The target is a calcium-binding protein from Cupriavidus, or possibly one domain of it, and the binder is a 120-residue nanobody.

Target sequence: MAKRRIDSKREQRISMEIVVDAYTEEECAMAWYCHLEETLSFPFEARVRQTLAASPLRVSEQVCVTGLAHDQLCRFAIFVRAQHNQRDLVVPLAQLVPLRANQSTRLAVSDWHYWCDQGYSF

Starting nanobody: QVQLQESGGGLVQAGGSLRLSCAASGSIFSIYYSGWYRQAPGKQRELLASIKAGGGTYYADSVKDRFTISRDNAKNTVYLQINSLKPEDTAVYYCNSLIVLESGTPGEYWGQGTQVTVSS

Co-folded model of the target and the binder:
């Protein structure tokens, strides 16, 4: 069993800035959604970092992320709208690593990766 | 169009078992999440168990020793094995899934429900 690595600065940022007043799974999901909506600068280019069942994208493919998907999906995962080979897709943000994106976008996505990789639930 | 169809419900004596099935049909790329809920008359719908495409599972405390969720990806079907049934398990059982269509669009779907009735 692999030990989860704790990143104290991310833990503090997440607890103090992102999910600070969220007490239920629904509130937590909306807190993440609102944080990402406020923080991500669309559009941005991204590379696929992993294969997920929720997405047809494969590792190393590149996409243009154009926005968050509707918030009604956020209780399952944070989904984004993405363009790949002239297709409009809706895929998990967790699958994507920003390329040529501003620092706020890179940090927010990295914090979301951390949340997902730690196995924290909504 | 995607449809979820539950089956496997029915009348069973206390102490018995049933296997509920939820088959998804349509132009499906994948099923990301599936959950089983139940609702007795006059009660709120409650989540019993769920399974994600990666295999992670959840069980409500009230059923975790008696119920087992599983999935067959080749058949796009999710199962709920319900053992040691009690009269208080009597309810309509519903499946719920987040399904990604062949188009790449995710959506939430519910089945119509299957009745489980446990006689004393």
């Amino acid at each position: 069993m692999a030990k989860r690595r704790i990143d104290s600065k991310r833990e503090q940022r997440i607890s103090m800035e992102i999910v600070v007043d969220a007490y239920t799974e629904e509130e937590c999901a909306m807190a993440w959604y609102c944080h990402l909506e406020e923080t991500l600068s669309f559009p941005f280019e991204a590379r696929v970092r992993q294969t997920l069942a929720a997405s047809p994208l494969r590792v190393s493919e590149q996409v243009c992320v154009t926005g968050l998907a509707h918030d009604q999906l956020c209780r399952f995962a944070i989904f984004v709208r993405a363009q790949h080979n002239q297709r409009d897709l809706v895929v998990p943000l967790a699958q994507l690593v920003p390329l040529r994106a501003n620092q706020s976008t890179r940090l927010a996505v990295s914090d979301w990766h951390y949340w997902c990789d730690q196995g924290y639930s909504f | 169009q995607v449809q979820l169809q539950e089956s496997g419900g029915g009348l069973v004596q206390a102490g018995g078992s049933l296997r509920l099935s939820c088959a998804a049909s349509g132009s499906i790329f994948s099923i990301y999440y599936s959950g089983w809920y139940r609702q007795a008359p006059g009660k709120q719908r409650e989540l019993l168990a769920s399974i994600k495409a990666g295999g992670g599972t959840y069980y409500a405390d009230s059923v975790k020793d008696r119920f087992t969720i599983s999935r067959d990806n080749a058949k796009n079907t999710v199962y709920l094995q319900i053992n040691s049934l009690k009269p208080e398990d009597t309810a309509v059982y519903y499946c719920n899934s987040l399904i990604v269509l062949e188009s790449g669009t995710p959506g939430e779907y519910w089945g119509q429900g299957t009745q489980v009735t446990v006689s004393s």

The site on the target includes a loop from Leu52 to Pro56, helical residues Leu73, Arg75 and Phe76, and strand residues Phe79, Arg87 to Val90, and Pro92. Numbering is sequential along each chain and follows no antibody scheme.

All structures and binding outcomes here are predictions, with no affinity measurements behind them. Each trial mutates the baseline, meaning the best nanobody up to that point, and is compared with it.

Q: What does V100S do in CDR3?

A: It is predicted to be harmful, and the baseline stays. Val100 rests against target Ala54, whereas the serine variant cannot be placed reliably. Losing a small nonpolar contact may be the cost in this setting.

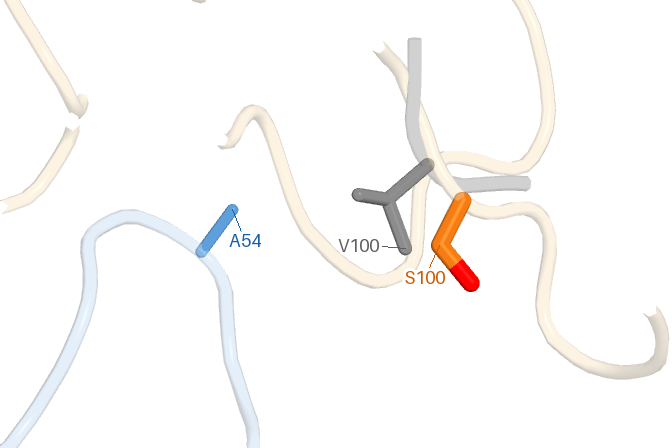
V100S is shown beside target Ala54, with the old side chain gray, the new one orange and target residues blue, as in all close-ups. The close-ups each come from a single predicted structure, whose polar contacts are dashed; the text follows the consensus of the predictions, so the two can differ.

Q: How does F29V fare in CDR1?

A: Computed binding goes down sharply, so it is dropped. Phe29 lies against target Ser55 and Pro56, and valine leaves the binding geometry uncertain. Aromatic rings stack well on proline, a contact valine is probably too short to replace.

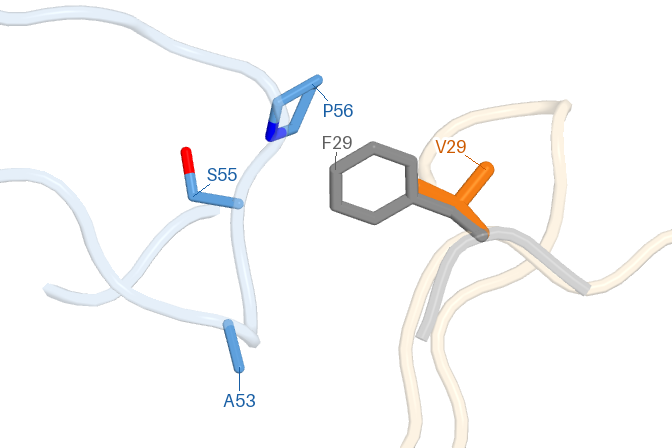
F29V is overlaid on the earlier design's pose, near target Ala53, Ser55 and Pro56.

Q: What happens with Y32F, S103E, P106A and E108D together?

A: The set is predicted to be very harmful and is discarded. In the baseline, Tyr32 meets target Ala54, and Ser103 forms a backbone hydrogen bond to target Arg87. Pro106 sits against the target's Leu73, Phe79 and Val90, while Glu108 makes a salt bridge with target Arg75 and leans on Phe76. No dependable complex emerges. Shortening binder residues 106 and 108 could weaken their contacts, but no single mutation can be blamed.

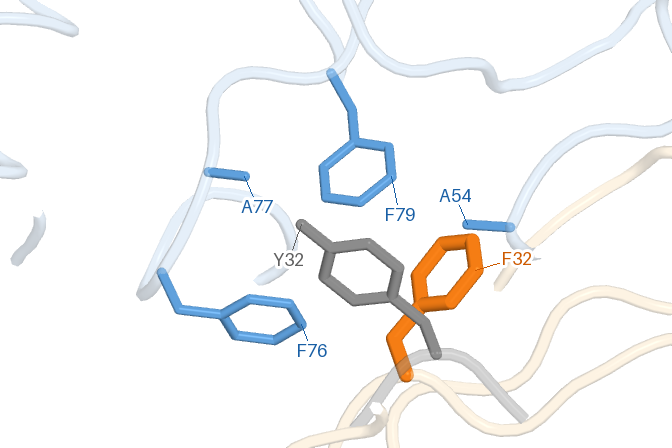
Y32F is shown with target Ala54, Phe76, Ala77 and Phe79.

Q: What about F29I?

A: Computed binding again goes far down, and Phe29 stays. Its contacts with target Ser55 and Pro56 give way to an uncertain placement. Isoleucine is larger than valine yet fares similarly, suggesting that the flat ring matters beyond hydrophobicity alone.

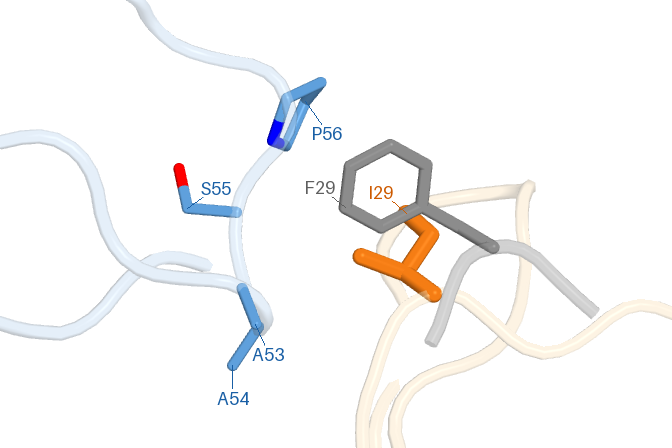
F29I is shown beside the target loop from Ala53 to Pro56.

Q: How does L98I affect CDR3?

A: It is predicted to be very harmful and is not kept. Leu98 nestles against target Phe76 and Phe79, but its isomer yields no trustworthy arrangement. Isoleucine branches closer to the backbone, which may spoil the fit against these rings.

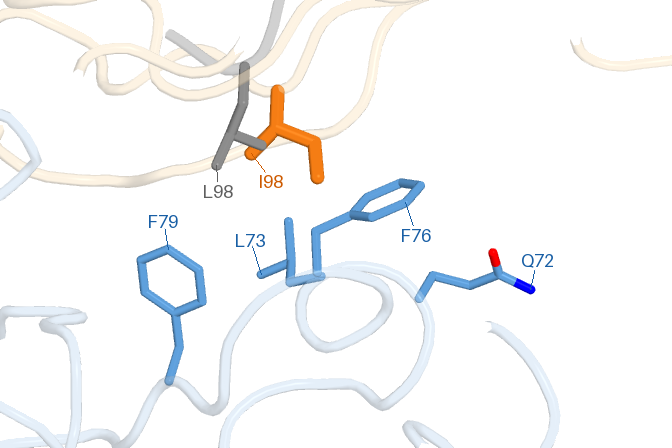
L98I is shown with target Gln72, Leu73, Phe76 and Phe79.

Q: What follows from Y33R in CDR1?

A: Computed binding goes down steeply, leaving the baseline unchanged. Tyr33 contacts target Phe76, and the arginine variant has no well-defined position. A flexible, charged chain may be a poor substitute for a ring on this nonpolar surface.

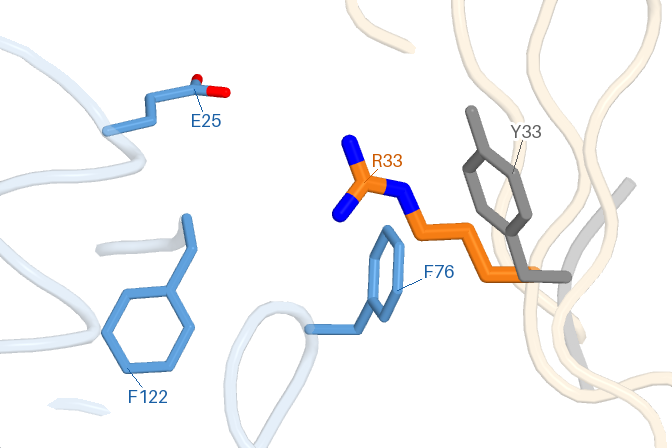
Y33R is shown with target Glu25, Phe76 and Phe122.

Q: And Y33L?

A: This too is predicted to be very harmful, so Tyr33 remains. Leucine is nonpolar, yet the complex is again unresolved. Charge alone therefore seems not to explain the arginine result, and side-chain shape against target Phe76 probably matters.

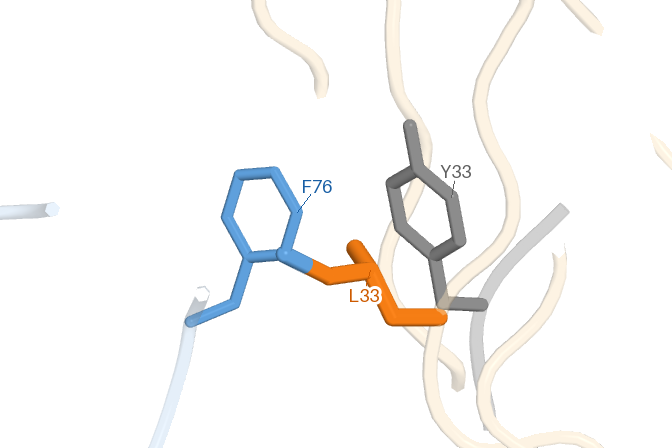
Y33L is shown beside target Phe76.

Q: What does S30G do in CDR1?

A: Computed binding goes up, and this becomes the baseline. Ser30 touches target Ala53 and hydrogen-bonds to its backbone, while Gly30 only grazes target Ala54. Elsewhere, Phe29 gains contact with target Ala54, Tyr32 reaches target Pro92, and binder Lys52 bonds to the backbone of target Phe76, though Pro106 loses target Leu73. Glycine may let the loop settle in a way that outweighs the lost hydrogen bond.

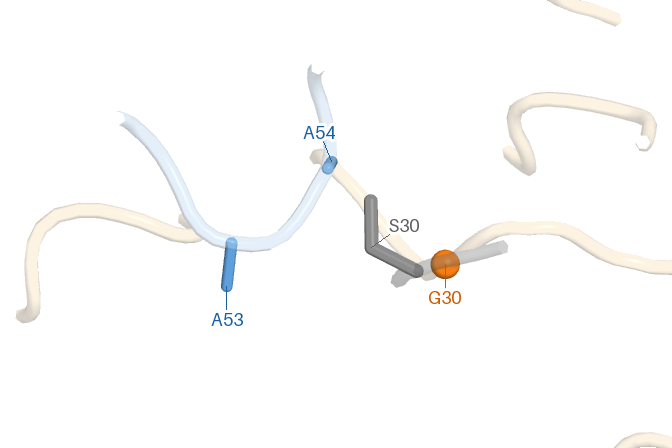
S30G is shown with target Ala53 and Ala54.

Q: How does G104Y fare in CDR3?

A: It is predicted to be harmless but no improvement, so Gly104 stays. Glycine makes a backbone-to-backbone hydrogen bond with target Val90, whereas tyrosine instead lies against target Pro56 and Leu89. Binder Lys52 also loses its bond to target Phe76. The gains and losses plausibly cancel.

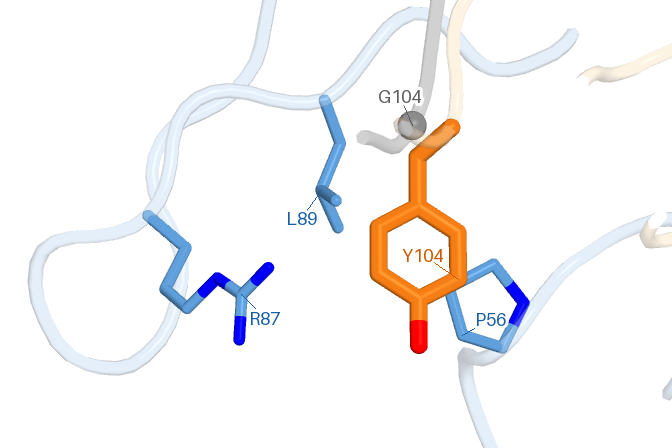
G104Y is shown with target Pro56, Arg87 and Leu89.

Q: What is the effect of I31V in CDR1?

A: Computed binding is essentially unchanged, and the baseline holds. Both side chains merely brush target Ala54, so removing one carbon probably alters little at the interface.

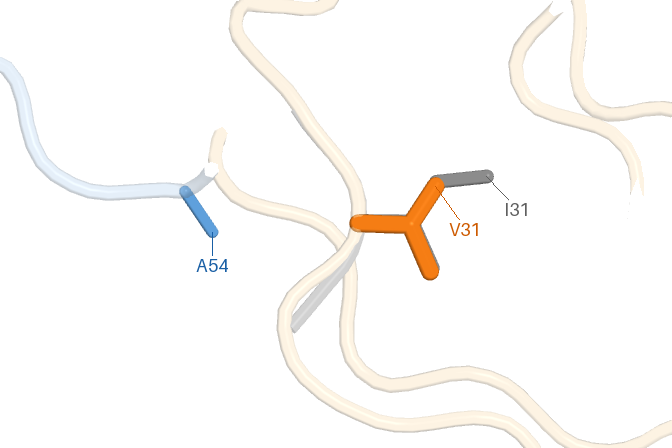
I31V is shown near target Ala54.

Q: What happens with Y32F, Y33V, V100S and P106V together?

A: The combination is predicted to be helpful, and all four mutations enter the baseline. Phe32 keeps tyrosine's contacts with target Ala54, Phe79 and Pro92, exchanging Ala77 for Ser55. Val33 still meets target Phe76. Ser100 replaces valine's nonpolar contact with a hydrogen bond to the backbone of target Ala54. Val106 retains target Phe79 and Val90 and recovers Leu73, while binder Lys52 loses its hydrogen bond.

No mutation can take the credit alone. Since V100S was predicted to be harmful by itself in the starting design, its effect may depend on its neighbours, or the other mutations may offset it.

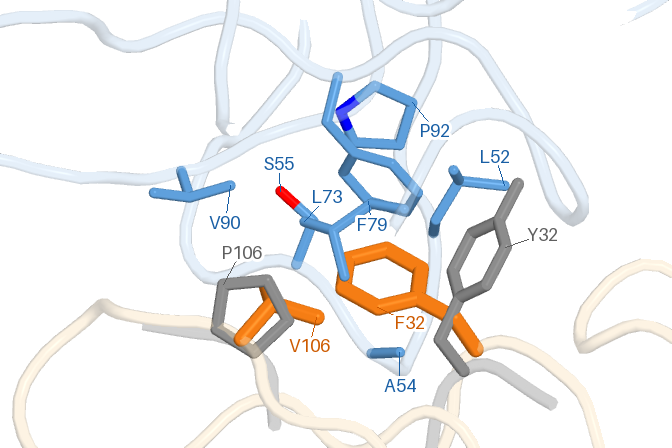
Y32F and P106V are shown with target residues including Ala54, Ser55, Leu73, Phe79, Val90 and Pro92.

Q: What does G30V do?

A: Computed binding goes down heavily, so Gly30 is retained. Glycine only skims target Ala54, yet with valine the nanobody cannot be positioned reliably. A branched side chain may crowd the target loop or restrict the binder's backbone, consistent with glycine also outperforming serine.

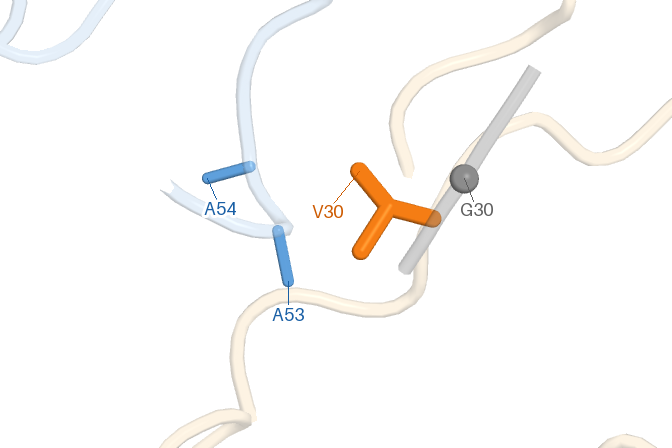
G30V is shown with target Ala53 and Ala54.

Q: How do V33Q, S100M, G104W and E108Y fare together?

A: They are predicted to be very harmful, and none is carried forward. The baseline has Val33 against target Phe76, Ser100 and Gly104 bonded to the backbone of target Ala54 and Val90 respectively, and Glu108 paired with target Arg75. The variant has no credible placement. Added bulk and removal of the salt bridge's negative charge are possible causes, but they cannot be separated.

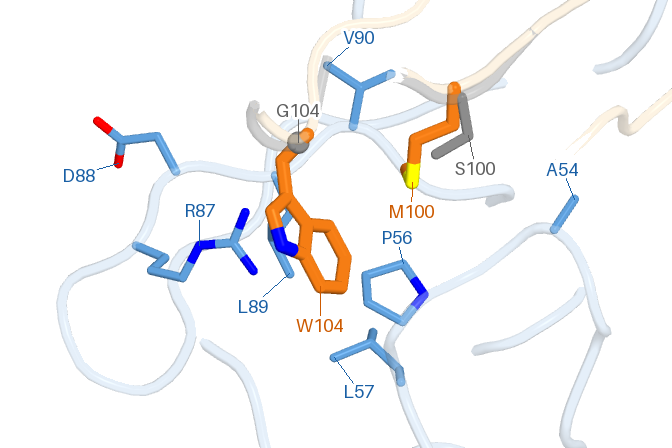
G104W and S100M are overlaid on the earlier design's pose, near target Ala54, Pro56 and Arg87 to Val90.

Q: What comes of G30S, I31L, F32Y and V106P together?

A: Computed binding goes down, and the set is dropped. Ser30 presses on target Ala54, while Leu31, like isoleucine, hardly reaches it. Tyr32 keeps phenylalanine's contacts and adds target Phe122, but Pro106 gives up target Leu73. Ser100 and Thr105 gain contact with target Ala54 and Val90 respectively, and Ser103 loses its bond to target Arg87. Undoing S30G may contribute, though this trial does not isolate it.

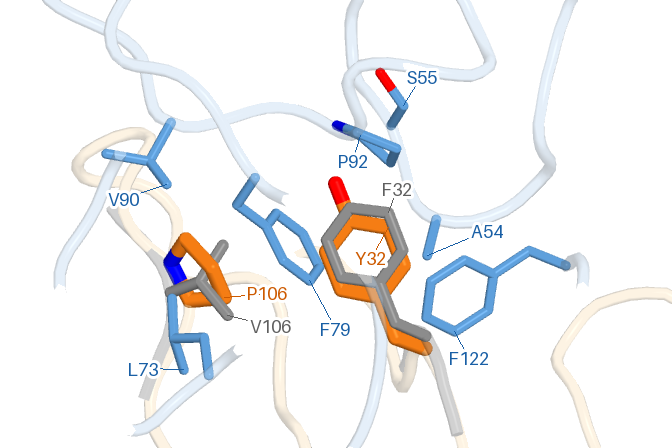
F32Y and V106P are shown with target residues including Ala54, Leu73, Phe79, Val90, Pro92 and Phe122.

Q: What about V33Y?

A: It is predicted to be helpful, and Tyr33 returns to the baseline. Both residues contact target Phe76, so the contacts alone do not explain the gain. An aromatic ring probably fits that phenylalanine better, in line with the arginine and leucine results. The earlier combination apparently improved despite Y33V.

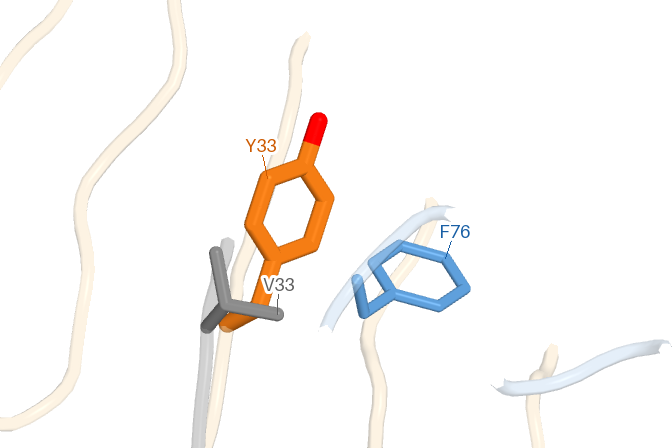
V33Y is shown beside target Phe76.

Q: How does S100R fare?

A: Computed binding goes down markedly, and Ser100 stays. Arginine keeps a hydrogen bond to the backbone of target Ala54, adds one to target Val90 and touches target Pro56. However, the nanobody shifts: Phe32 leaves target Ser55, and Glu102 and Gly104 lose their backbone bonds to target Arg87 and Val90 respectively. The long side chain seems to gain its contacts by displacing CDR3 from the target strand.

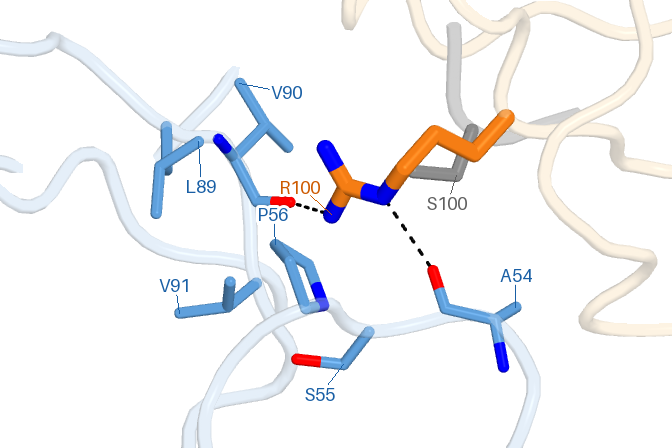
S100R is shown with target Ala54 to Pro56 and Leu89 to Val91.

Q: What happens with F32Y, K52F, S100Y and V106A together?

A: The group is predicted to be very harmful and is set aside. It alters Phe32 and Val106, which both contact target Phe79, along with Ser100, bonded to target Ala54, and CDR2's Lys52, which just brushes target Ser121 and Phe122. No reliable complex results. Crowding at binder position 100 and lost nonpolar surface at 106 would fit earlier trials, but neither is isolated.

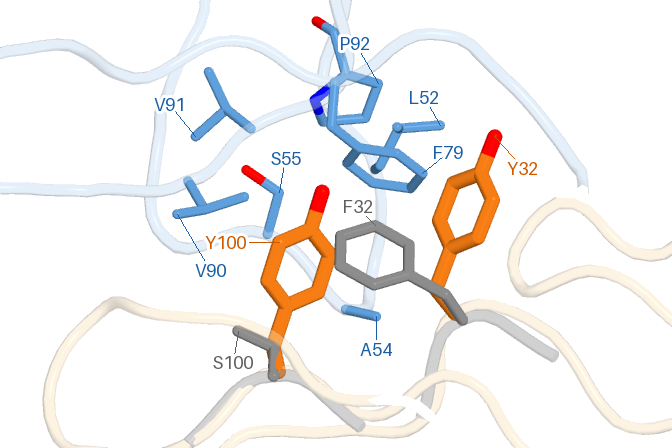
F32Y and S100Y are shown with target residues including Ala54, Ser55, Phe79, Val90 and Pro92.

The best design overall is the baseline established by V33Y. It differs from the start by S30G, Y32F, V100S and P106V, and is predicted to bind far better, with a confidently modelled interface.

Final nanobody: QVQLQESGGGLVQAGGSLRLSCAASGSIFGIFYSGWYRQAPGKQRELLASIKAGGGTYYADSVKDRFTISRDNAKNTVYLQINSLKPEDTAVYYCNSLISLESGTVGEYWGQGTQVTVSS

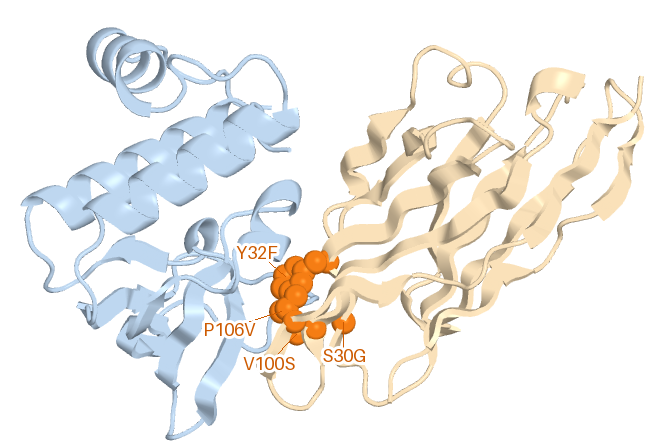
The final complex shows the target in pale blue and the binder in pale orange, with side chains that differ from the start as orange spheres.

For this target, the predictions favor aromatic residues in CDR1: Phe29 against the target's Ala54 to Pro56 loop and Tyr33 against target Phe76, with flexible glycine at binder position 30. Leu98 suits the target's Phe76 and Phe79. Phe32 and Val106 cover the nonpolar surface around target Phe79, and Ser100 bonds to the backbone of target Ala54, although these three are supported only as a group.

The best model also keeps backbone hydrogen bonds from Glu102 and Ser103 to target Arg87 and from Gly104 to target Val90, plus the salt bridge between Glu108 and target Arg75. Binder positions 31 and 104 tolerate valine and tyrosine respectively, without predicted gain. The predictions argue against replacing the rings at binder positions 29 and 33, putting a branched residue at 30, swapping Leu98 for isoleucine, or placing a long or bulky side chain at 100.